A proline, its rigid ring set in a surface loop, marks the site considered here on a thioredoxin domain-containing protein from Bacteroidota. The binder is a helical minibinder of 94 residues. All structures and outcomes below are model predictions, untested by experiment.

Target sequence: MQTEATTPSVNFSEQTTWILGYFTRQQLERPPHSEWFLKGYNAYMFGSDAVNKLTDVSKEDITIKIVMGTWCPDSRREVPRFMRILDVWNFPVDKITLIGVDNAKLSPVGEYEKLDIQRVPTFILYKNNIESGRIIENPVTSLEQDMVNILNQE

Starting binder: SREEEIREVKREILRYSEEALEAYERGERERAERLKRRLEELGERLEELQGDSYDVVAQLLSWFVLFLEEVLSGNPEAIDDLRSTIRIMRHYVQ

Predicted starting complex, target first:
């Protein structure tokens, strides 16, 4: 008979939930973060036209940085969606870097200031180790279409 | 109380982190190595008291120790990372 009424809810503004520095996707797939990560991942209805265009893009020289704060509702919304798109695109996991920030958008990773992070989430797309573009907080169109636009701007 | 003990361990972490940076900057390598080991012990103590791998101070300490290892192994460029980590840590230690 016990249902959601007795399930403790996690307060992600509590510092005891924050991930700082480089981290792994596996950390988002475990409690407490799996609550929002898996929900957003499984619920996202990506645009198949834009994803089809992504499959035409060579992945060979692309790397991606994802800068986020687990305390940030925009990060908790967009990061699962972005990862869903990367999975459907079959993007190599070893070319993805995840960076966690505190609520002042600071992180203890090396050379963090060079990333110039003002808002989270920020998704930075590199081609040949040169930044091709970034998606800041919200996509302009959709995550997948913004990625197409950034990666085809060569 | 447990809460008070946690706060005291966190104060020690910040103090020893600042002392470790000072020792390195003075060229006191052996002292910096001893402070690094003490910081590792404090991290273990904090985990025992909280049991939470997501604690902010514990995470910052882990990064501080890694940067300290880097400067002690001859990579002085990590000095700015040490300073930045302490600066962030001060926000979370009462």
């Amino acid at each position: 008979m016990q249902t959601e009424a007795t399930t403790p809810s996690v307060n992600f503004s509590e510092q005891t939930t924050w991930i700082l520095g480089y981290f792994t996707r596996q950390q988002l797939e475990r409690p407490p973060h799996s609550e929002w990560f898996l929900k957003g991942y499984n619920a996202y209805m990506f645009g198949s036209d834009a994803v089809n265009k992504l499959t035409d893009v060579s992945k060979e020289d692309i790397t991606i940085k994802i800068v986020m704060g687990t305390w940030c509702p925009d990060s908790r919304r967009e990061v699962p969606r972005f990862m869903r798109i990367l999975d459907v695109w079959n993007f190599p996991v070893d070319k993805i870097t995840l960076i966690g920030v505190d609520n002042a958008k600071l992180s203890p990773v090396g050379e963090y200031e060079k990333l110039d992070i003002q808002r989270v989430p920020t998704f930075i797309l590199y081609k040949n180790n040169i930044e091709s573009g970034r998606i800041i907080e919200n996509p302009v169109t959709s995550l997948e279409q913004d990625m197409v636009n950034i990666l085809n701007q060569e | 109380s447990r809460e008070e003990e946690i706060r005291e361990v966190k104060r020690e972490i910040l103090r020893y982190s600042e002392e470790a940076l000072e020792a390195y900057e003075r060229g006191e390598r052996e002292r910096a190595e001893r402070l690094k080991r003490r910081l590792e012990e404090l991290g273990e103590r904090l985990e025992e008291l909280q049991g939470d791998s997501y604690d902010v101070v514990a995470q910052l300490l882990s990064w501080f120790v890694l940067f300290l290892e880097e400067v002690l192994s001859g990579n002085p460029e990590a000095i700015d990372d040490l300073r930045s980590t302490i600066r962030i840590m001060r926000h979370y230690v009462q």

The proline is the target's Pro108. In what follows, positions 52 to 92 are the binder's, and all other numbered residues are the target's. Each variant is made from, and compared with, the working design, meaning the best so far.

The binder's Ile88, on helix 4, rests against the target's Leu106 and Ser107. True or false: Ile88Val would cost some predicted binding? True, binding is predicted to drop. The model cannot place this variant with confidence, so any explanation is tentative, but valine may be too short to fill the space.

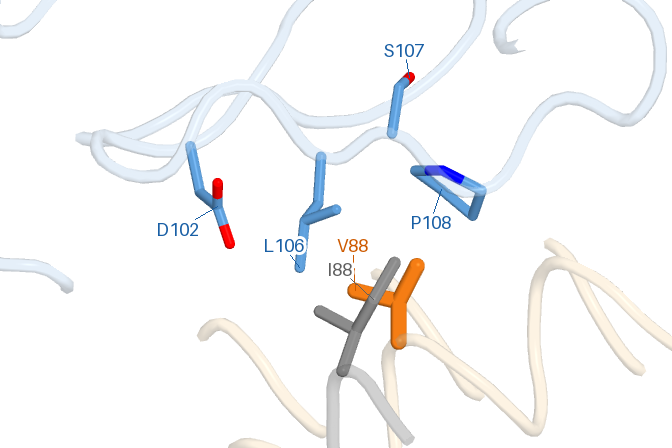
Ile88Val beside the target's Asp102, Leu106, Ser107 and Pro108, with the old side chain gray, the new one orange and target residues blue. Each close-up shows one of several predicted models, with close polar atoms joined by dashes; the text follows the consensus of the predictions, so the two can differ.

Gln59, on helix 3, hydrogen-bonds to the target's backbone at Trp18 and Leu20, while Ile88 meets Leu106 and Ser107. Is Gln59Arg/Ile88Phe predicted to be a stronger binder? No, much weaker. No reliable arrangement emerges. Both side chains grow, and either could crowd the interface.

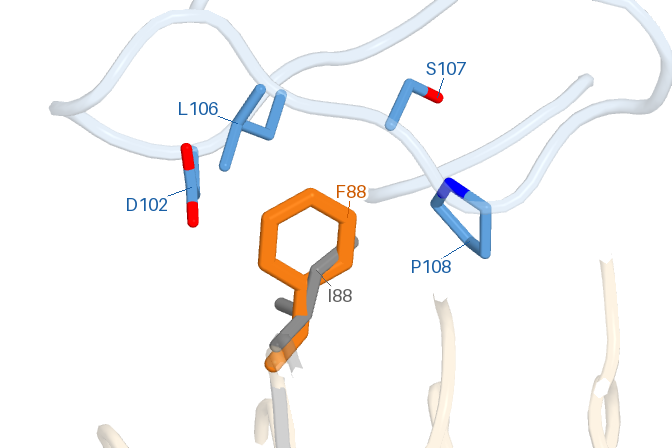
Ile88Phe, laid onto the earlier design's pose, near the target's Leu106, Ser107 and Pro108.

Along helix 4 from Ile88, Tyr92 lies against the target's Gln15, Trp18 and Asp102, hydrogen-bonding to the last. After Ile88Ser/Tyr92Asn, does the modelled binder attach better? No, far less well. Its position is again uncertain, and two small polar residues probably give up too much packing surface.

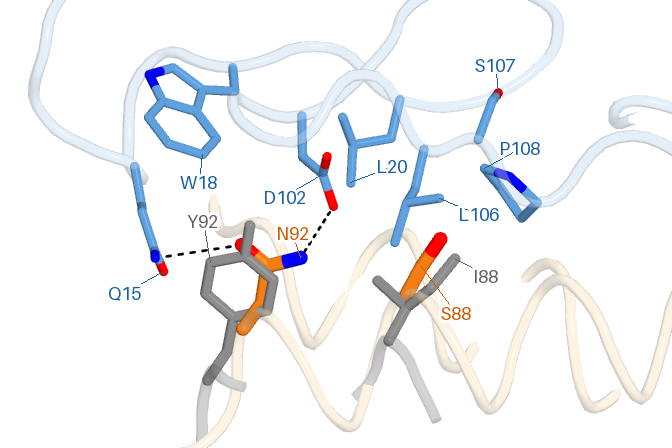
Ile88Ser/Tyr92Asn with the target's Gln15, Trp18, Asp102, Leu106 and Pro108.

Ser84, also on helix 4, only grazes the target's Glu113. Does Ser84Asn raise, lower or preserve predicted binding? It raises it, and this variant becomes the working design. Asn84 hydrogen-bonds to the backbone of Ser107, apparently reaching a partner that serine cannot.

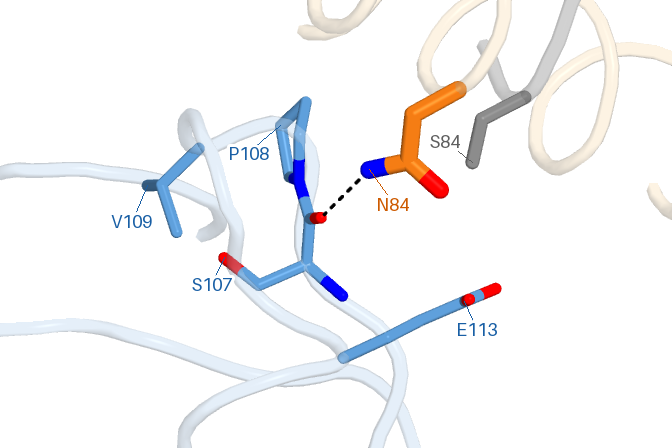
Ser84Asn near the target's Ser107, Pro108 and Glu113.

Ile88 now touches the target's Pro108 as well as Leu106 and Ser107. Could Ile88Leu give a tighter hold? No, the computed hold is much looser. Leu88 loses Ser107, and elsewhere Leu60 parts from Leu20 and Phe67 from Pro108. Leucine is the same size as isoleucine but branches differently, so shape seems to matter here.

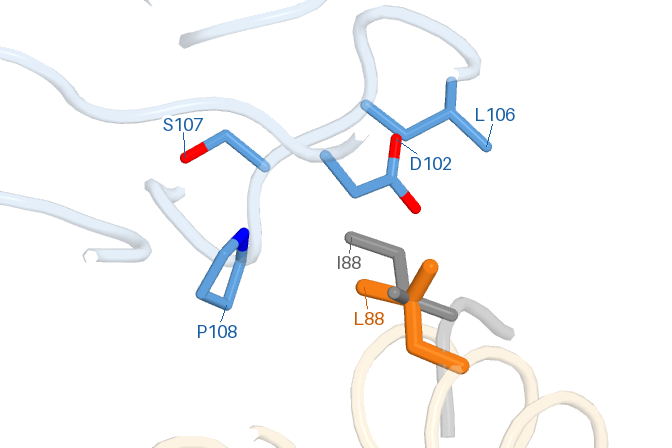
Ile88Leu against the target's Leu106, Ser107 and Pro108.

Phe67, on helix 3, leans on the target's Pro108. What would you expect Phe67Tyr to do to binding? The prediction is that it strengthens it, so the mutation is kept. Tyr67 hydrogen-bonds to the backbone at Pro108 and Gly110, which makes its added hydroxyl the likely cause. Tyr54 also gains contact with Pro32 and Val56 with Trp18, although Trp63 loses a hydrogen bond to the Leu20 backbone.

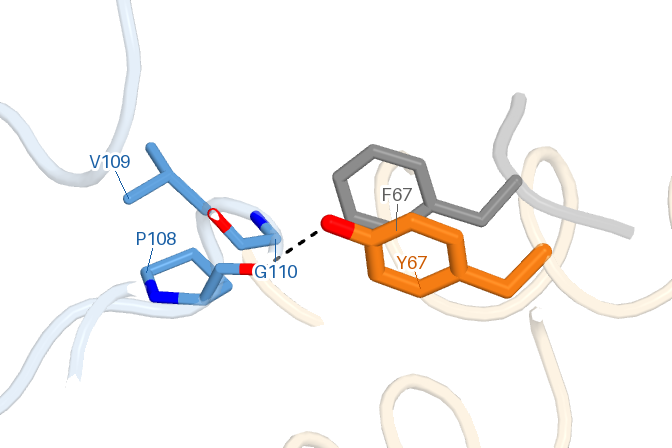
Phe67Tyr beside the target's Pro108, Val109 and Gly110.

Trp63, on helix 3, covers the target's Gly21, Tyr22, Pro108 and Val109, while His91, on helix 4, just brushes Leu106. True or false: Trp63Phe/His91Arg would cost some predicted binding? False; it gains, and both mutations join the working design. Phe63 keeps all those contacts but Val109. Arg91 forms a salt bridge with Asp102 and a hydrogen bond to Asn103. The charge pairing is a plausible reason, though neither mutation is tried alone.

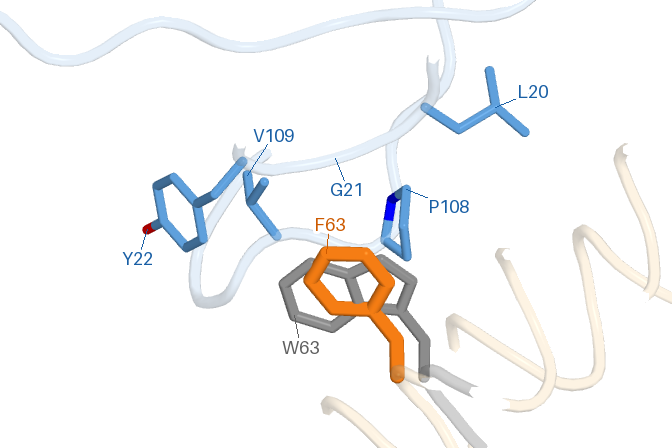
Trp63Phe among the target's Leu20, Gly21, Tyr22, Pro108 and Val109.

Arg91 and Tyr92 now both bond to the target's Asp102, with Arg91 also reaching Asn103 and Tyr92 covering Gln15 and Trp18. Is Arg91Ala/Tyr92Leu a stronger binder in the model? No, far weaker. Ala91 makes no lasting contact, and Leu92 merely skims Gln15 and Asp102. Neither side chain can hydrogen-bond, which probably leaves the aspartate poorly partnered.

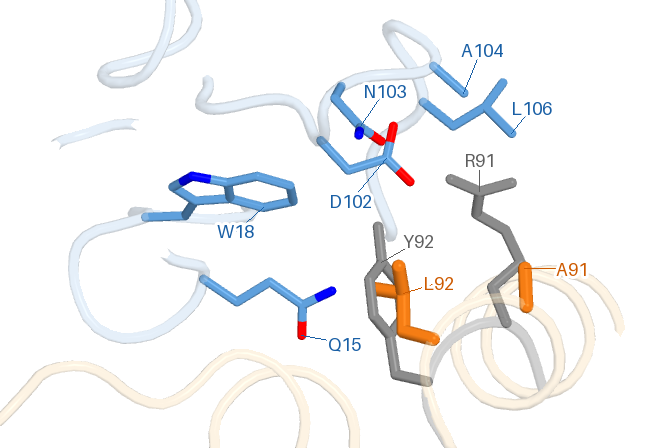
Arg91Ala/Tyr92Leu near the target's Gln15, Trp18, Asp102 and Asn103.

Tyr54, in a binder loop, touches the target's Thr17, Ile19, Pro32 and His33 and shares a backbone hydrogen bond with Thr16. Asn84 bonds to the Ser107 backbone. After Tyr54Phe/Asn84Leu, is the binder predicted to attach better? No, less well. Phe54 retains only Ile19 and His33, Leu84 trades the hydrogen bond for contact with Tyr112, and Asp81 meets Gly110. The losses seem to outweigh the gains, but either mutation could be responsible.

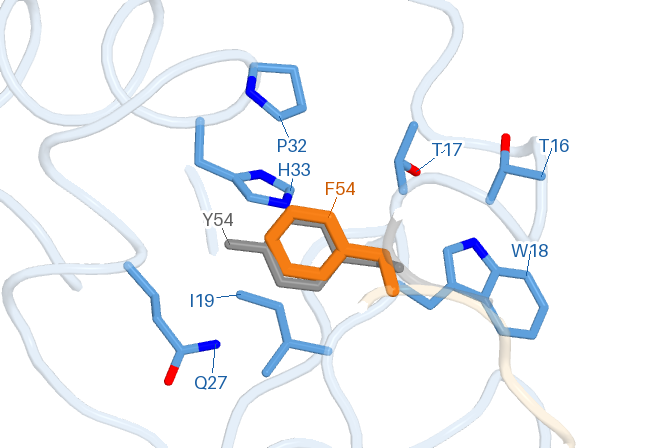
Tyr54Phe with the target's Thr16, Thr17, Ile19, Pro32 and His33.

Val56, on helix 3, sits against the target's Gln15 and Leu20, and Tyr92 against Gln15, Trp18 and Asp102. Does Val56Ile/Tyr92Arg raise, lower or preserve computed binding? It lowers it sharply. Yet Ile56 adds Trp18, and Arg92 touches Trp18, hydrogen-bonds to Gln15 and Asn103, and forms a salt bridge with Asp102. Tyr54 does lose His33, but the contacts do not explain so large a fall.

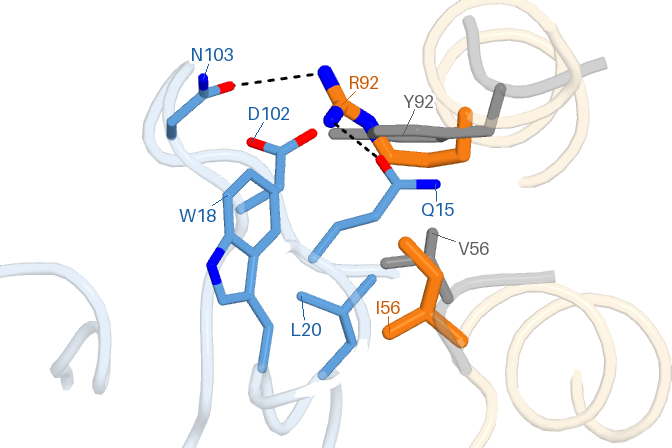
Val56Ile/Tyr92Arg near the target's Gln15, Trp18, Leu20, Asp102 and Asn103.

Asp81, on helix 4, hovers at the edge of the target's Val109, Gly110 and Glu111, and Asn84 still bonds to the Ser107 backbone. Could Asp81Ala/Asn84Met give a tighter hold? Yes, the model predicts so, and this becomes the working design. Ala81 remains peripheral, while Met84 lies against Tyr112 and Glu113. Phe63 gains Leu20, and Asp52 and Tyr54 rest on Thr16, though Tyr54 loses its backbone hydrogen bond there. Methionine's flexible reach may help, as may removing a negative charge near Glu111; the two effects cannot be separated.

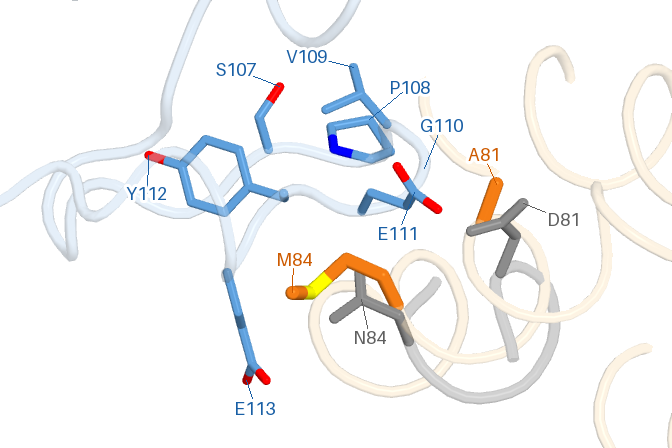
Asp81Ala/Asn84Met along the target's loop and helix from Ser107 to Glu113.

Gln59 still bonds to the target's backbone at Trp18 and Leu20, and Ile88 spans Leu106 to Pro108. What would you expect from Gln59Tyr/Ile88Trp? Predicted binding weakens greatly. The model settles on no trustworthy complex, perhaps because bulky rings do not fit one or both positions.

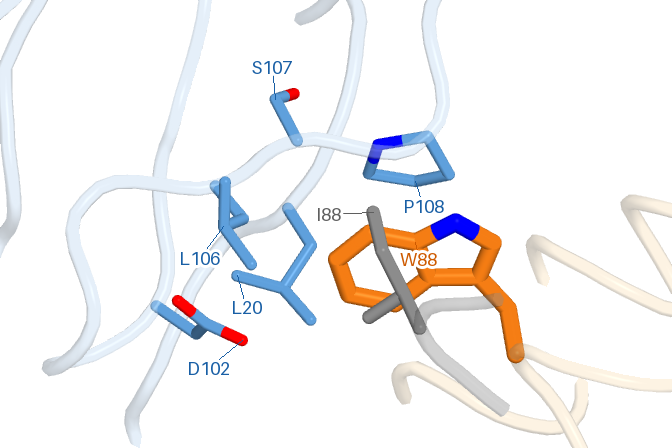
Ile88Trp near the target's Leu20, Asp102, Leu106 and Pro108.

Tyr54 contacts the target's Thr16, Thr17, Ile19, Pro32 and His33, near Gln59's backbone bonds to Trp18 and Leu20. True or false: Tyr54Phe/Gln59Glu would cost some predicted binding? True, binding is lost. Phe54 touches only Gln15 and Thr16, Glu59 finds no stable partner, and Val56 and Leu60 both leave Leu20. Glutamate, unlike glutamine, cannot donate a side-chain hydrogen bond, which may contribute.

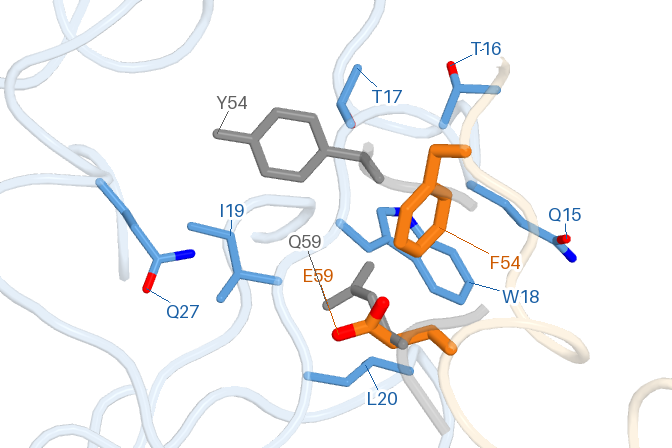
Tyr54Phe/Gln59Glu beside the target's stretch from Gln15 to Leu20.

Leu60, on helix 3, bridges the target's Leu20 and Pro108, while Tyr92 meets Gln15, Trp18 and Asp102. Is Leu60Tyr/Tyr92His predicted to be a stronger binder? No, much weaker. Tyr60 keeps both contacts and hydrogen-bonds to Asp102, but His92 scarcely reaches that aspartate. Tyr54 loses Thr17 and Ile19, and Asp80 approaches the like-charged Glu111. Together these changes suggest that the binder shifts into a poorer fit.

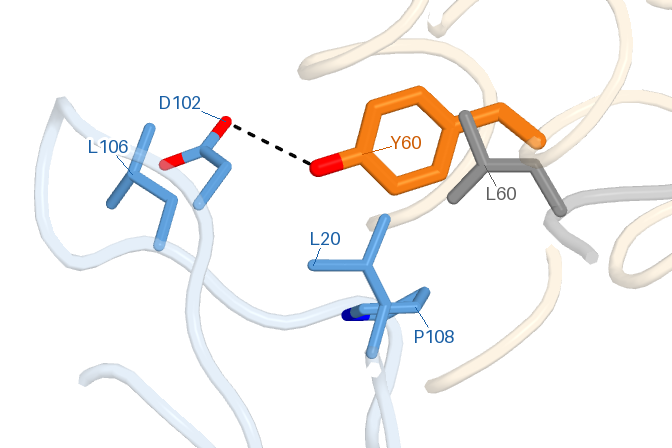
Leu60Tyr with the target's Leu20, Asp102, Leu106 and Pro108.

Gln59 holds the target's backbone at Trp18 and Leu20 through its amide. After Gln59Met, does the modelled binder attach better? No, less well. Met59 lies against the same residues without hydrogen bonding, and Tyr54 loses Thr16 and Thr17. New nonpolar contacts, including Val56 with Trp18 and Met84 with Leu106, apparently cannot replace the amide's bonds.

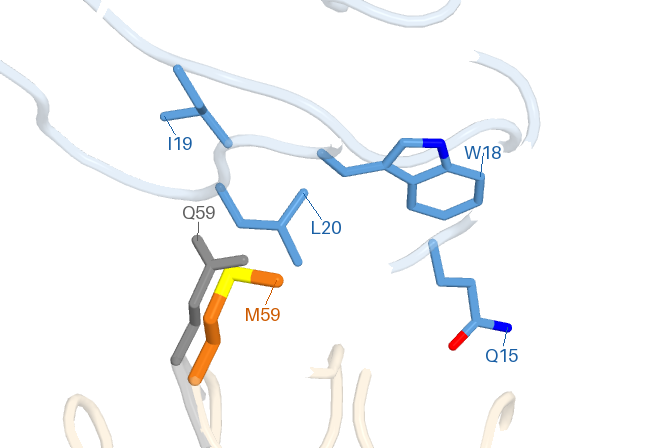
Gln59Met beside the target's Gln15, Trp18, Ile19 and Leu20.

The best design overall carries Trp63Phe/Phe67Tyr/Asp81Ala/Ser84Met/His91Arg. It is predicted to bind far better than the start, with a confidently modelled interface.

Final binder: SREEEIREVKREILRYSEEALEAYERGERERAERLKRRLEELGERLEELQGDSYDVVAQLLSFFVLYLEEVLSGNPEAIDALRMTIRIMRRYVQ

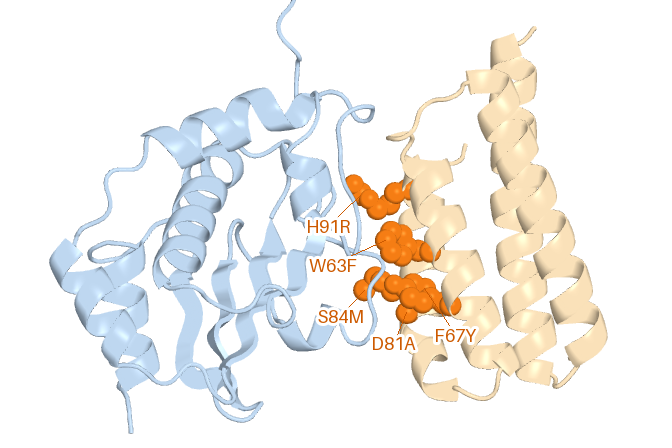
The final complex, with the target pale blue, the binder pale orange and side chains that differ from the start as orange spheres.

For this target, the predictions favor close nonpolar packing around its Leu20, Leu106 and Pro108, supplied by the binder's Val56, Leu60, Phe63 and Ile88. Isoleucine looks especially important at 88, where valine and leucine each fare worse alone. The target's exposed backbone favors hydrogen-bonding side chains: glutamine at 59 for Trp18 and Leu20, and tyrosine at 67 for Pro108. Its Asp102 is well served by arginine at 91 beside tyrosine at 92. Near Tyr112 and Glu113, the favored combination is methionine at 84 with alanine at 81, alongside a salt bridge from Arg87 to Glu113.

The predictions argue against changing the size or branching at 88 or removing the amide at 59. They also discourage replacing the tyrosines at 54 and 92, although that evidence comes only from paired mutations.